# Designing an antibody Fv against ribosomal protein bL21

The target is large ribosomal subunit protein bL21: MFAIIKTSGRQLKVEKDQTIFVEKIDKNEGETITFTDILFINGKIGTPYVENASVTGIIEKQGKAKKIVVYRHNPKSTHKRKLGHRQLFTKVKITELKG

The starting Fv is: VH: EVQLVESGGGLVQPGGSLRLSCAASGFEFRYFGMNWVRQAPGKGLEWVGEIRSKARKYTTHYAESVKGRFTISRDDSKNSLYLQMNSLKTEDTAVYYCARVLKILNSSGIYNGGYDPWGQGTTVTVSS VL: DIVMTQTPLSLSVTPGQPASISCKSSQSLEYSKGKYALNWVLQKPGQSPQRLIYEESRRDSGVPDRFSGSGSGTDFTLKISRVEAEDVGVYYCMQSYKGYTFGQGTKLEIK

This is the structural model for those sequences.
């Protein structure tokens, strides 16, 4: 059984015991979270969400994605500027699907 | 199957003590906050207290009517929740339920989604 | 503490007819814009309570679509579009915004 959830503007296919990476959720590692924006589960298609469905997971890690380095090229110059940006993410292990 | 089963209820005298247990199965108990809720005969539901997960440092909170007399604890290695009741009064007579707290995330944010599941309940009678 | 007040406390309904239960909170239950930490719980005769509706209007798994929740701020309603014999029991609203408190319950019976 699988579900398709919507979180942070993205659609993710999820199954029990799968690990997913989502935008930062303001919760501690070892806390749980239940997603209710379920687009599809168990043959049911949402309009836009399946009304009586949910997906529960455990927050395993709060982290930062790989640092993005932006270079501006100037053929007459060796000057490089680094612009650092890191997307915050939450690692979630899926443990329950209801629907 | 996600399941909670209470035990340890019985008849006690006023001023006595009793320890209730709640056995969890079918889910990873150690990650969830847990509550006790009671129901006096012929009455509605009344929150008794809560204990949070390890991630929230096992903090506890109690209804004013039981504060100082009741203690909630848990043993994550045994998937078990406990309610130690001391200095019992006749008004503590009730069916006691344990319940699992869910945290809901949707496009609007995070909130407490109530209890799912509830246990079957265990009866405590405080009578002379 | 947030006080939850239900009306009516008892309701007797002919099968197939609608039912409506009101719940008022002493404070707003808004945890996010337009979203409320209000739940409905059903206790059928001889059974433990079970979650019926959460987040004010979301049905739990296995709950028929004849059940609907609505409301905002401090005023909430549970509606049953066509009451069936299996719907008998006591319905509680419960806030989960600041702590946990229950309404007094509404006993639903079939005429």
């Amino acid at each position: 059984m699988f579900a398709i959830i919507k979180t942070s503007g993205r659609q993710l296919k999820v199954e029990k015991d799968q690990t997913i990476f989502v935008e930062k959720i303001d919760k501690n590692e070892g806390e749980t979270i239940t997603f209710t924006d379920i687009l599809f589960i168990n043959g049911k298609i949402g309009t836009p969400y399946v009304e009586n469905a949910s997906v529960t997971g455990i927050i395993e890690k709060q982290g930062k994605a790989k640092k993005i380095v932006v270079y501006r090229h100037n053929p007459k110059s060796t000057h490089k500027r680094k612009l650092g940006h890191r997307q915050l993410f939450t690692k979630v292990k899926i443990t329950e699907l209801k629907g | 199957e996600v399941q909670l089963v209470e035990s340890g209820g019985g008849l006690v005298q006023p001023g006595g003590s009793l320890r209730l247990s709640c056995a969890a199965s079918g889910f990873e108990f150690r990650y969830f906050g847990m509550n006790w809720v009671r129901q006096a005969p012929g009455k509605g539901l009344e929150w008794v207290g809560e204990i949070r997960s390890k991630a929230r440092k096992y903090t506890t909170h109690y209804a004013e009517s039981v504060k100082g007399r009741f203690t909630i604890s848990r043993d994550d290695s045994k998937n078990s929740l406990y309610l130690q009741m001391n200095s019992l009064k006749t008004e503590d007579t009730a069916v006691y339920y344990c319940a699992r707290v869910l945290k809901i995330l949707n496009s609007s944010g995070i909130y407490n989604g109530g209890y799912d599941p509830w246990g079957q309940g265990t009866t405590v009678t405080v009578s002379s | 503490d947030i006080v939850m007040t239900q009306t009516p406390l008892s309701l007797s309904v002919t099968p197939g007819q609608p039912a409506s239960i009101s719940c008022k909170s002493s404070q707003s239950l808004e945890y996010s814009k337009g979203k409320y930490a209000l739940n409905w719980v059903l206790q059928k005769p001889g059974q433990s309570p079970q979650r019926l509706i959460y987040e004010e209007s979301r049905r739990d798994s296995g709950v028929p679509d004849r059940f609907s929740g609505s409301g905002s701020g401090t005023d909430f309603t549970l509606k049953i579009s066509r009451v069936e014999a299996e719907d008998v029991g006591v319905y509680y609203c419960m806030q989960s915004y600041k702590g946990y408190t229950f309404g007094q319950g509404t006993k639903l019976e079939i005429k």

HC and LC mark the antibody's heavy and light chains, and numbering is sequential along each chain. All structures and binding effects here are computational predictions, not measurements.

The site centers on the target strand from G30 to F35 and the loop residues T36 and D37 that follow it. CDR-H3 pairs with this stretch through backbone hydrogen bonds, while CDR-H1 and CDR-H2 cover the end near target G30. CDR-L2 reaches target T36, D37 and K98.

## CDR-H2 and the start of CDR-H3

The first design, HC S53→T, ranks lower than the starting Fv. The serine only grazes target G30, and threonine makes no lasting contact. Its extra methyl group may fit the loop poorly, but the contacts don't establish a cause.

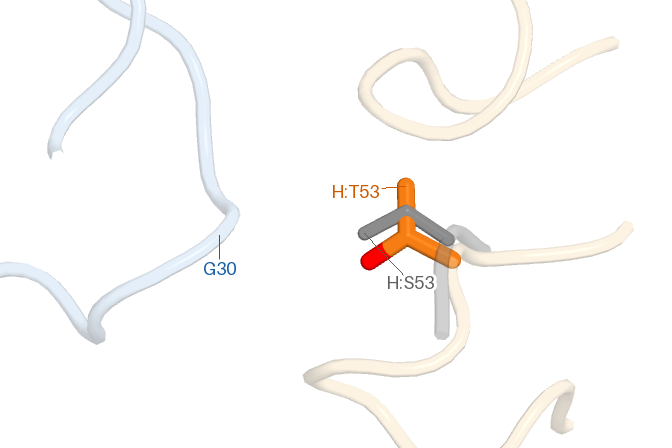
HC S53→T is shown near target G30, with the old side chain gray, the new one orange and the target blue. These views use one predicted model apiece and draw its polar contacts as dashes; only those that persist from model to model count as bonds in the text.

HC L102→Y is expected to hurt. Leucine makes only marginal contact with target T34, yet with tyrosine the complex cannot be modelled with confidence. The larger ring may lack room, though that is a guess without a reliable structure.

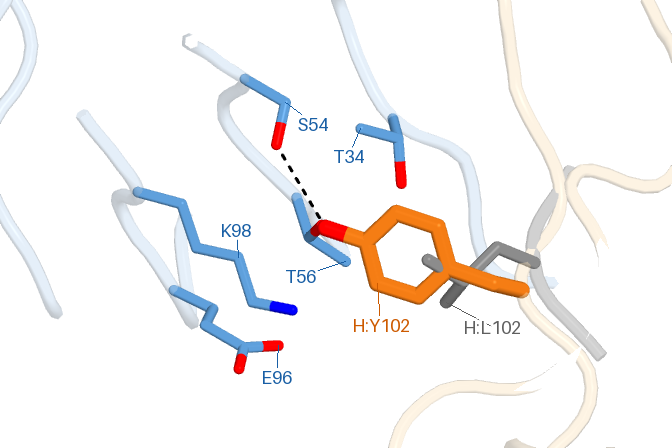
HC L102→Y is shown with target T34, S54, T56, E96 and K98.

With HC R100→K, predicted affinity decreases. Arginine forms a salt bridge with target E96, while the lysine design has no trustworthy binding geometry. Both residues are positive, so arginine's longer reach or its broad, hydrogen-bonding guanidinium group probably matters. The starting Fv remains the incumbent, the best design so far.

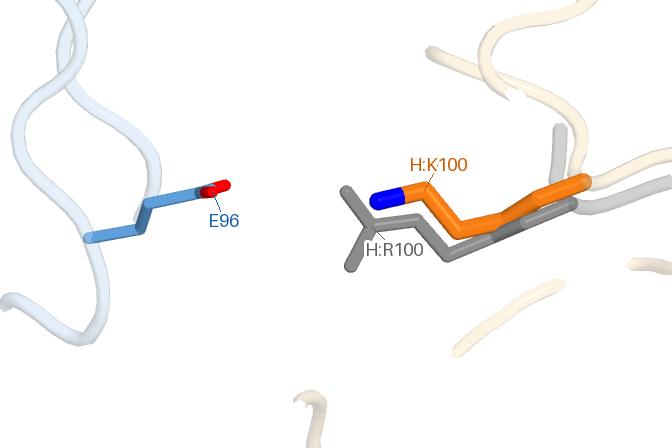
HC R100→K is shown with target E96.

## The middle of CDR-H3

HC L105→Y brings a predicted gain and becomes the incumbent. Like leucine, tyrosine rests against target I25, I33 and F35, with its backbone hydrogen-bonded to those of target T34 and T36. Nearby, HC N106 gains a hydrogen bond to target T36 and HC S107 gains one to target D37, while HC I110 loses contact with target I33. The ring plausibly fills the hydrophobic patch better and settles its polar neighbors into place.

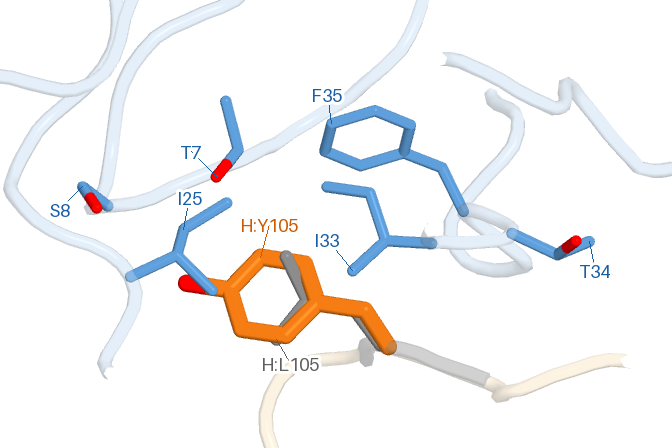
HC L105→Y is shown among target residues including I25, I33, T34 and F35.

HC S107→K gives a predicted loss. Lysine might look like a good partner for target D37, but it finds no stable contact and gives up the serine's hydrogen bonds to that residue. HC Y105 and N106 also lose their bonds to target T36. New hydrogen bonds from HC K103 to target T34 and from LC R58 to target T36 apparently don't compensate.

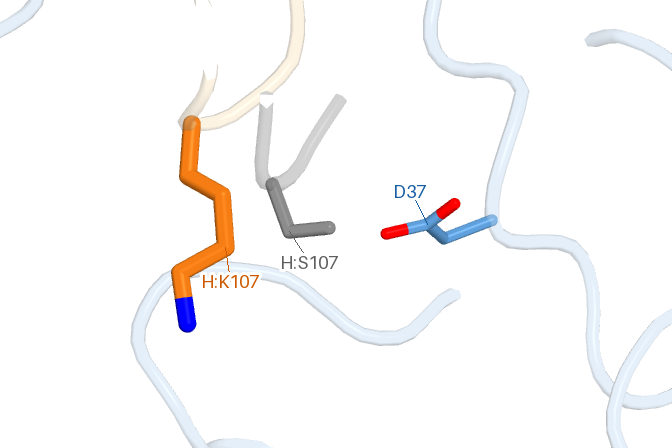
HC S107→K is shown with target D37.

HC N106→H ranks far lower. Asparagine hydrogen-bonds to target T36, which histidine only brushes. The backbone bond between HC Y105 and target T36 disappears, as do the bonds from HC S107 to target D37, although HC K103 gains one to target T34. The ring seems to dislodge this part of the loop.

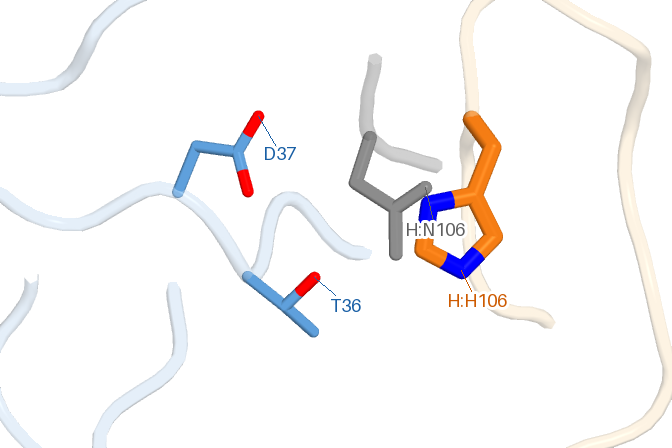
HC N106→H is shown with target T36 and D37.

## CDR-L2 and CDR-H1

LC R59→S leaves predicted affinity about the same and is not kept. A salt bridge with target E51 gives way to faint contact with target E51 and N52. Exposed salt bridges often contribute little because water competes for both charges, which may be the case here.

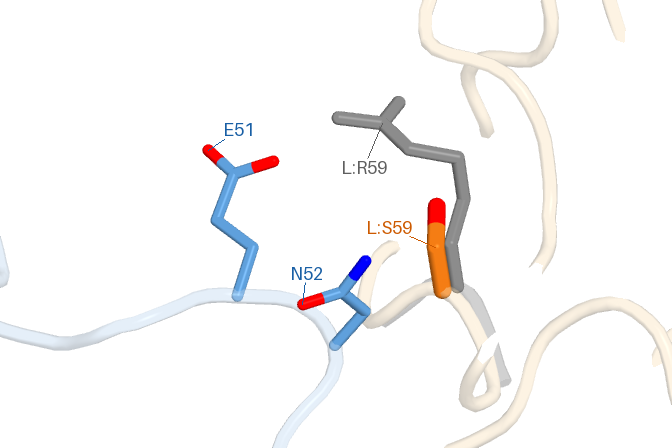
LC R59→S is shown with target E51 and N52.

HC G33→P is expected to help, and it joins HC Y105 in the incumbent. Neither glycine nor proline makes a persistent target contact, so contacts don't explain the gain. Proline restricts a backbone that glycine leaves flexible, and it may hold CDR-H1 in a useful shape.

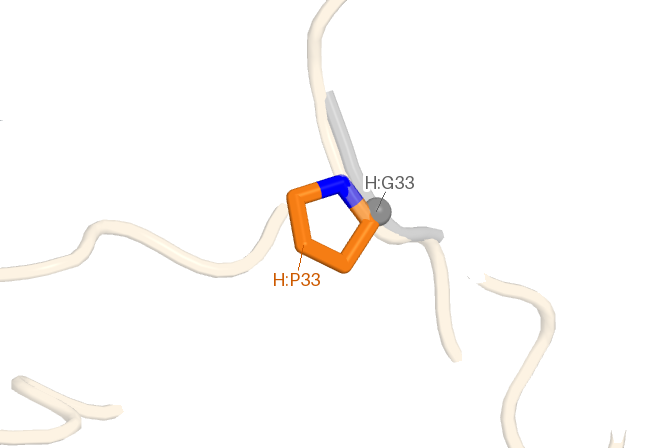
HC G33→P is shown with no target residue close enough to draw.

## CDR-H3 beside target T36

With HC N106→T, predicted affinity decreases sharply. Threonine is small and polar, but it fails to reproduce asparagine's hydrogen bond and scarcely reaches target T36. The backbone bonds from HC Y105 to target T36 and from HC S107 to target D37 are lost, while LC R58 gains a hydrogen bond to target T36. Bulk alone therefore seems insufficient to explain this position's sensitivity.

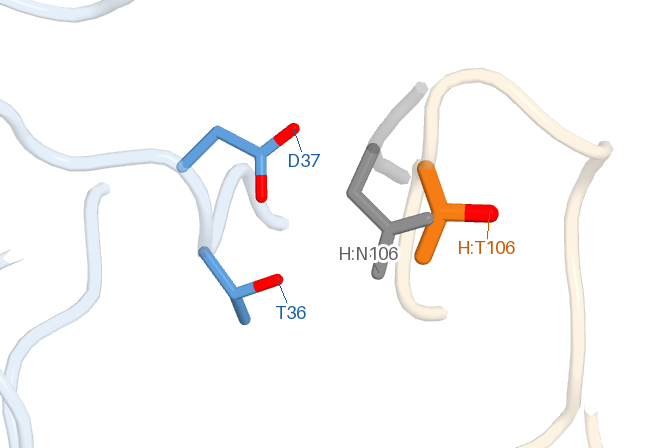
HC N106→T is shown with target T36 and D37.

HC N106→Y produces a large predicted loss. Tyrosine does hydrogen-bond to target T36, as asparagine does, yet the same backbone bonds from HC Y105 and S107 disappear. This suggests that asparagine's value lies in making its bond with a geometry that lets the neighboring backbone stay paired with the target.

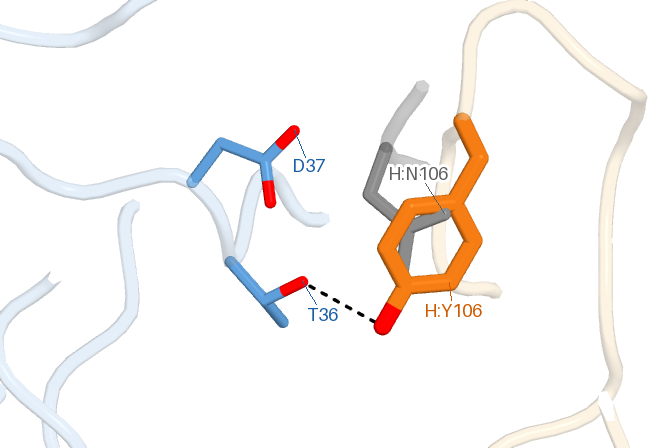
HC N106→Y is shown with target T36 and D37.

HC I104→V ranks about level with the incumbent, so isoleucine stays. Isoleucine lies against target T34 and T36, and the shorter valine keeps only the T36 contact. HC K103 also no longer sits close to the like charge of target K27. These effects may be minor, or they may cancel.

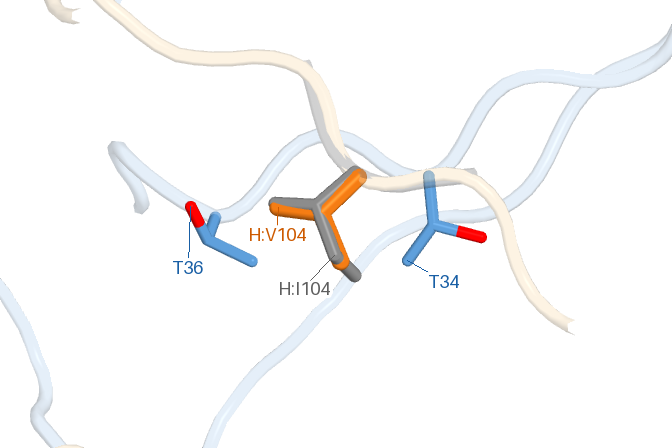
HC I104→V is shown with target T34 and T36.

## The light-chain flank and CDR-H2

LC R59→S, now tried with HC P33 present, makes no appreciable predicted difference and is not carried forward. The salt bridge to target E51 is lost again, leaving a glancing contact with target N52. That bridge looks dispensable in both backgrounds.

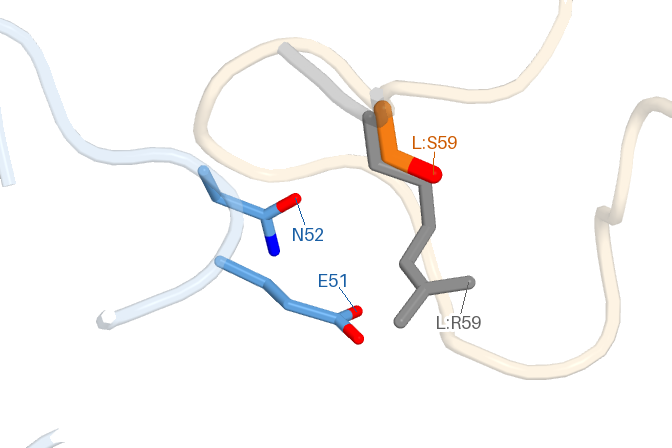
LC R59→S is shown beside target E51 and N52.

HC S53→D is expected to hurt badly. Where serine just skims target G30, aspartate puts a negative charge close to target E31. Threonine also ranks lower here, so the position may favor serine's small size, with repulsion adding a further penalty for aspartate.

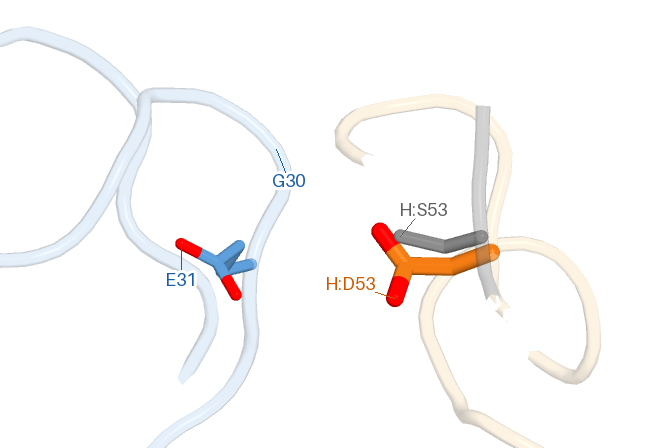
HC S53→D is shown with target G30 and E31.

The framework replacement LC Y54→M is predicted to be roughly neutral, and the incumbent stands. Tyrosine sits against target T36, whereas methionine hardly meets it. That packing appears to contribute little.

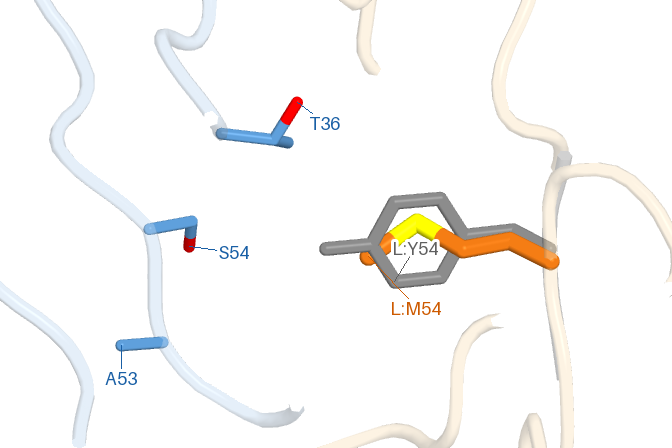
LC Y54→M is shown with target T36, A53 and S54.

## CDR-H3 along the target strand

With HC K103→Y, predicted affinity increases, giving a new incumbent. Tyrosine preserves the backbone pairing with target T34 and removes a positive charge near target K27. Elsewhere, HC R52 gains a salt bridge with target E31. Relief of repulsion is a plausible contributor, though earlier designs separate these lysines without a net gain, so the ring or the new bridge may matter too.

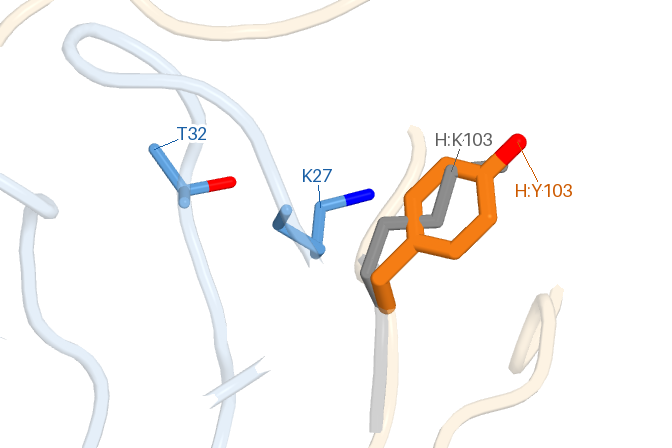
HC K103→Y is shown with target K27 and T32.

HC N106→H, repeated on this incumbent, ranks lower and is dropped. The hydrogen bond to target T36 gives way to slight contact with target T36 and D37. HC I110 regains its packing against target I33, but HC Y105 loses its backbone bond to target T36, as it does with every replacement tried at HC 106.

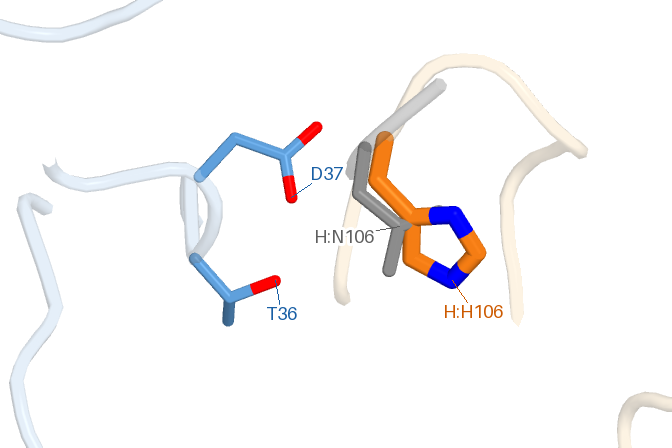
HC N106→H is shown beside target T36 and D37.

## The whole interface

The best design carries HC G33→P/K103→Y/L105→Y. It ranks far higher than the starting Fv, and its interface is predicted with confidence.

Its sequence is: VH: EVQLVESGGGLVQPGGSLRLSCAASGFEFRYFPMNWVRQAPGKGLEWVGEIRSKARKYTTHYAESVKGRFTISRDDSKNSLYLQMNSLKTEDTAVYYCARVLYIYNSSGIYNGGYDPWGQGTTVTVSS VL: DIVMTQTPLSLSVTPGQPASISCKSSQSLEYSKGKYALNWVLQKPGQSPQRLIYEESRRDSGVPDRFSGSGSGTDFTLKISRVEAEDVGVYYCMQSYKGYTFGQGTKLEIK

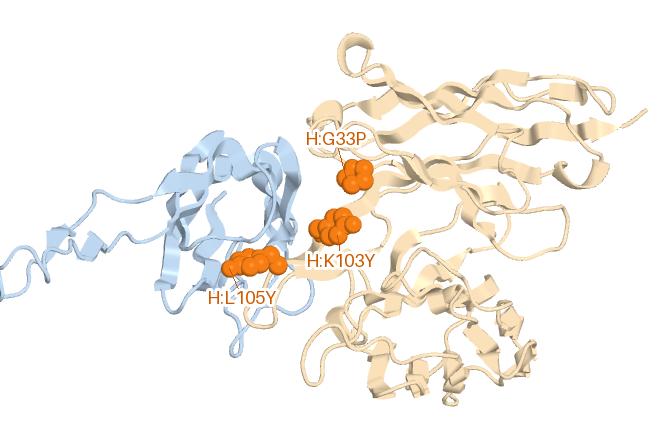
The final complex is shown with the target pale blue, the binder pale orange and the side chains that differ from the start as orange spheres.

The predictions favor a CDR-H3 whose backbone stays paired with target T34 and T36. Among the residues tried, that means tyrosine at HC 105 over target I25, I33 and F35, asparagine at HC 106, and serine at HC 107 beside target D37. They also favor uncharged tyrosine at HC 103 near target K27, arginine at HC 100 for target E96, and proline at HC 33, possibly for loop shape.

HC 104 tolerates valine, LC 54 methionine and LC 59 serine, without predicted benefit. The models disfavor tyrosine at HC 102, threonine or especially aspartate at HC 53, and replacements at HC 106 or 107 that break the loop's backbone bond to target T36.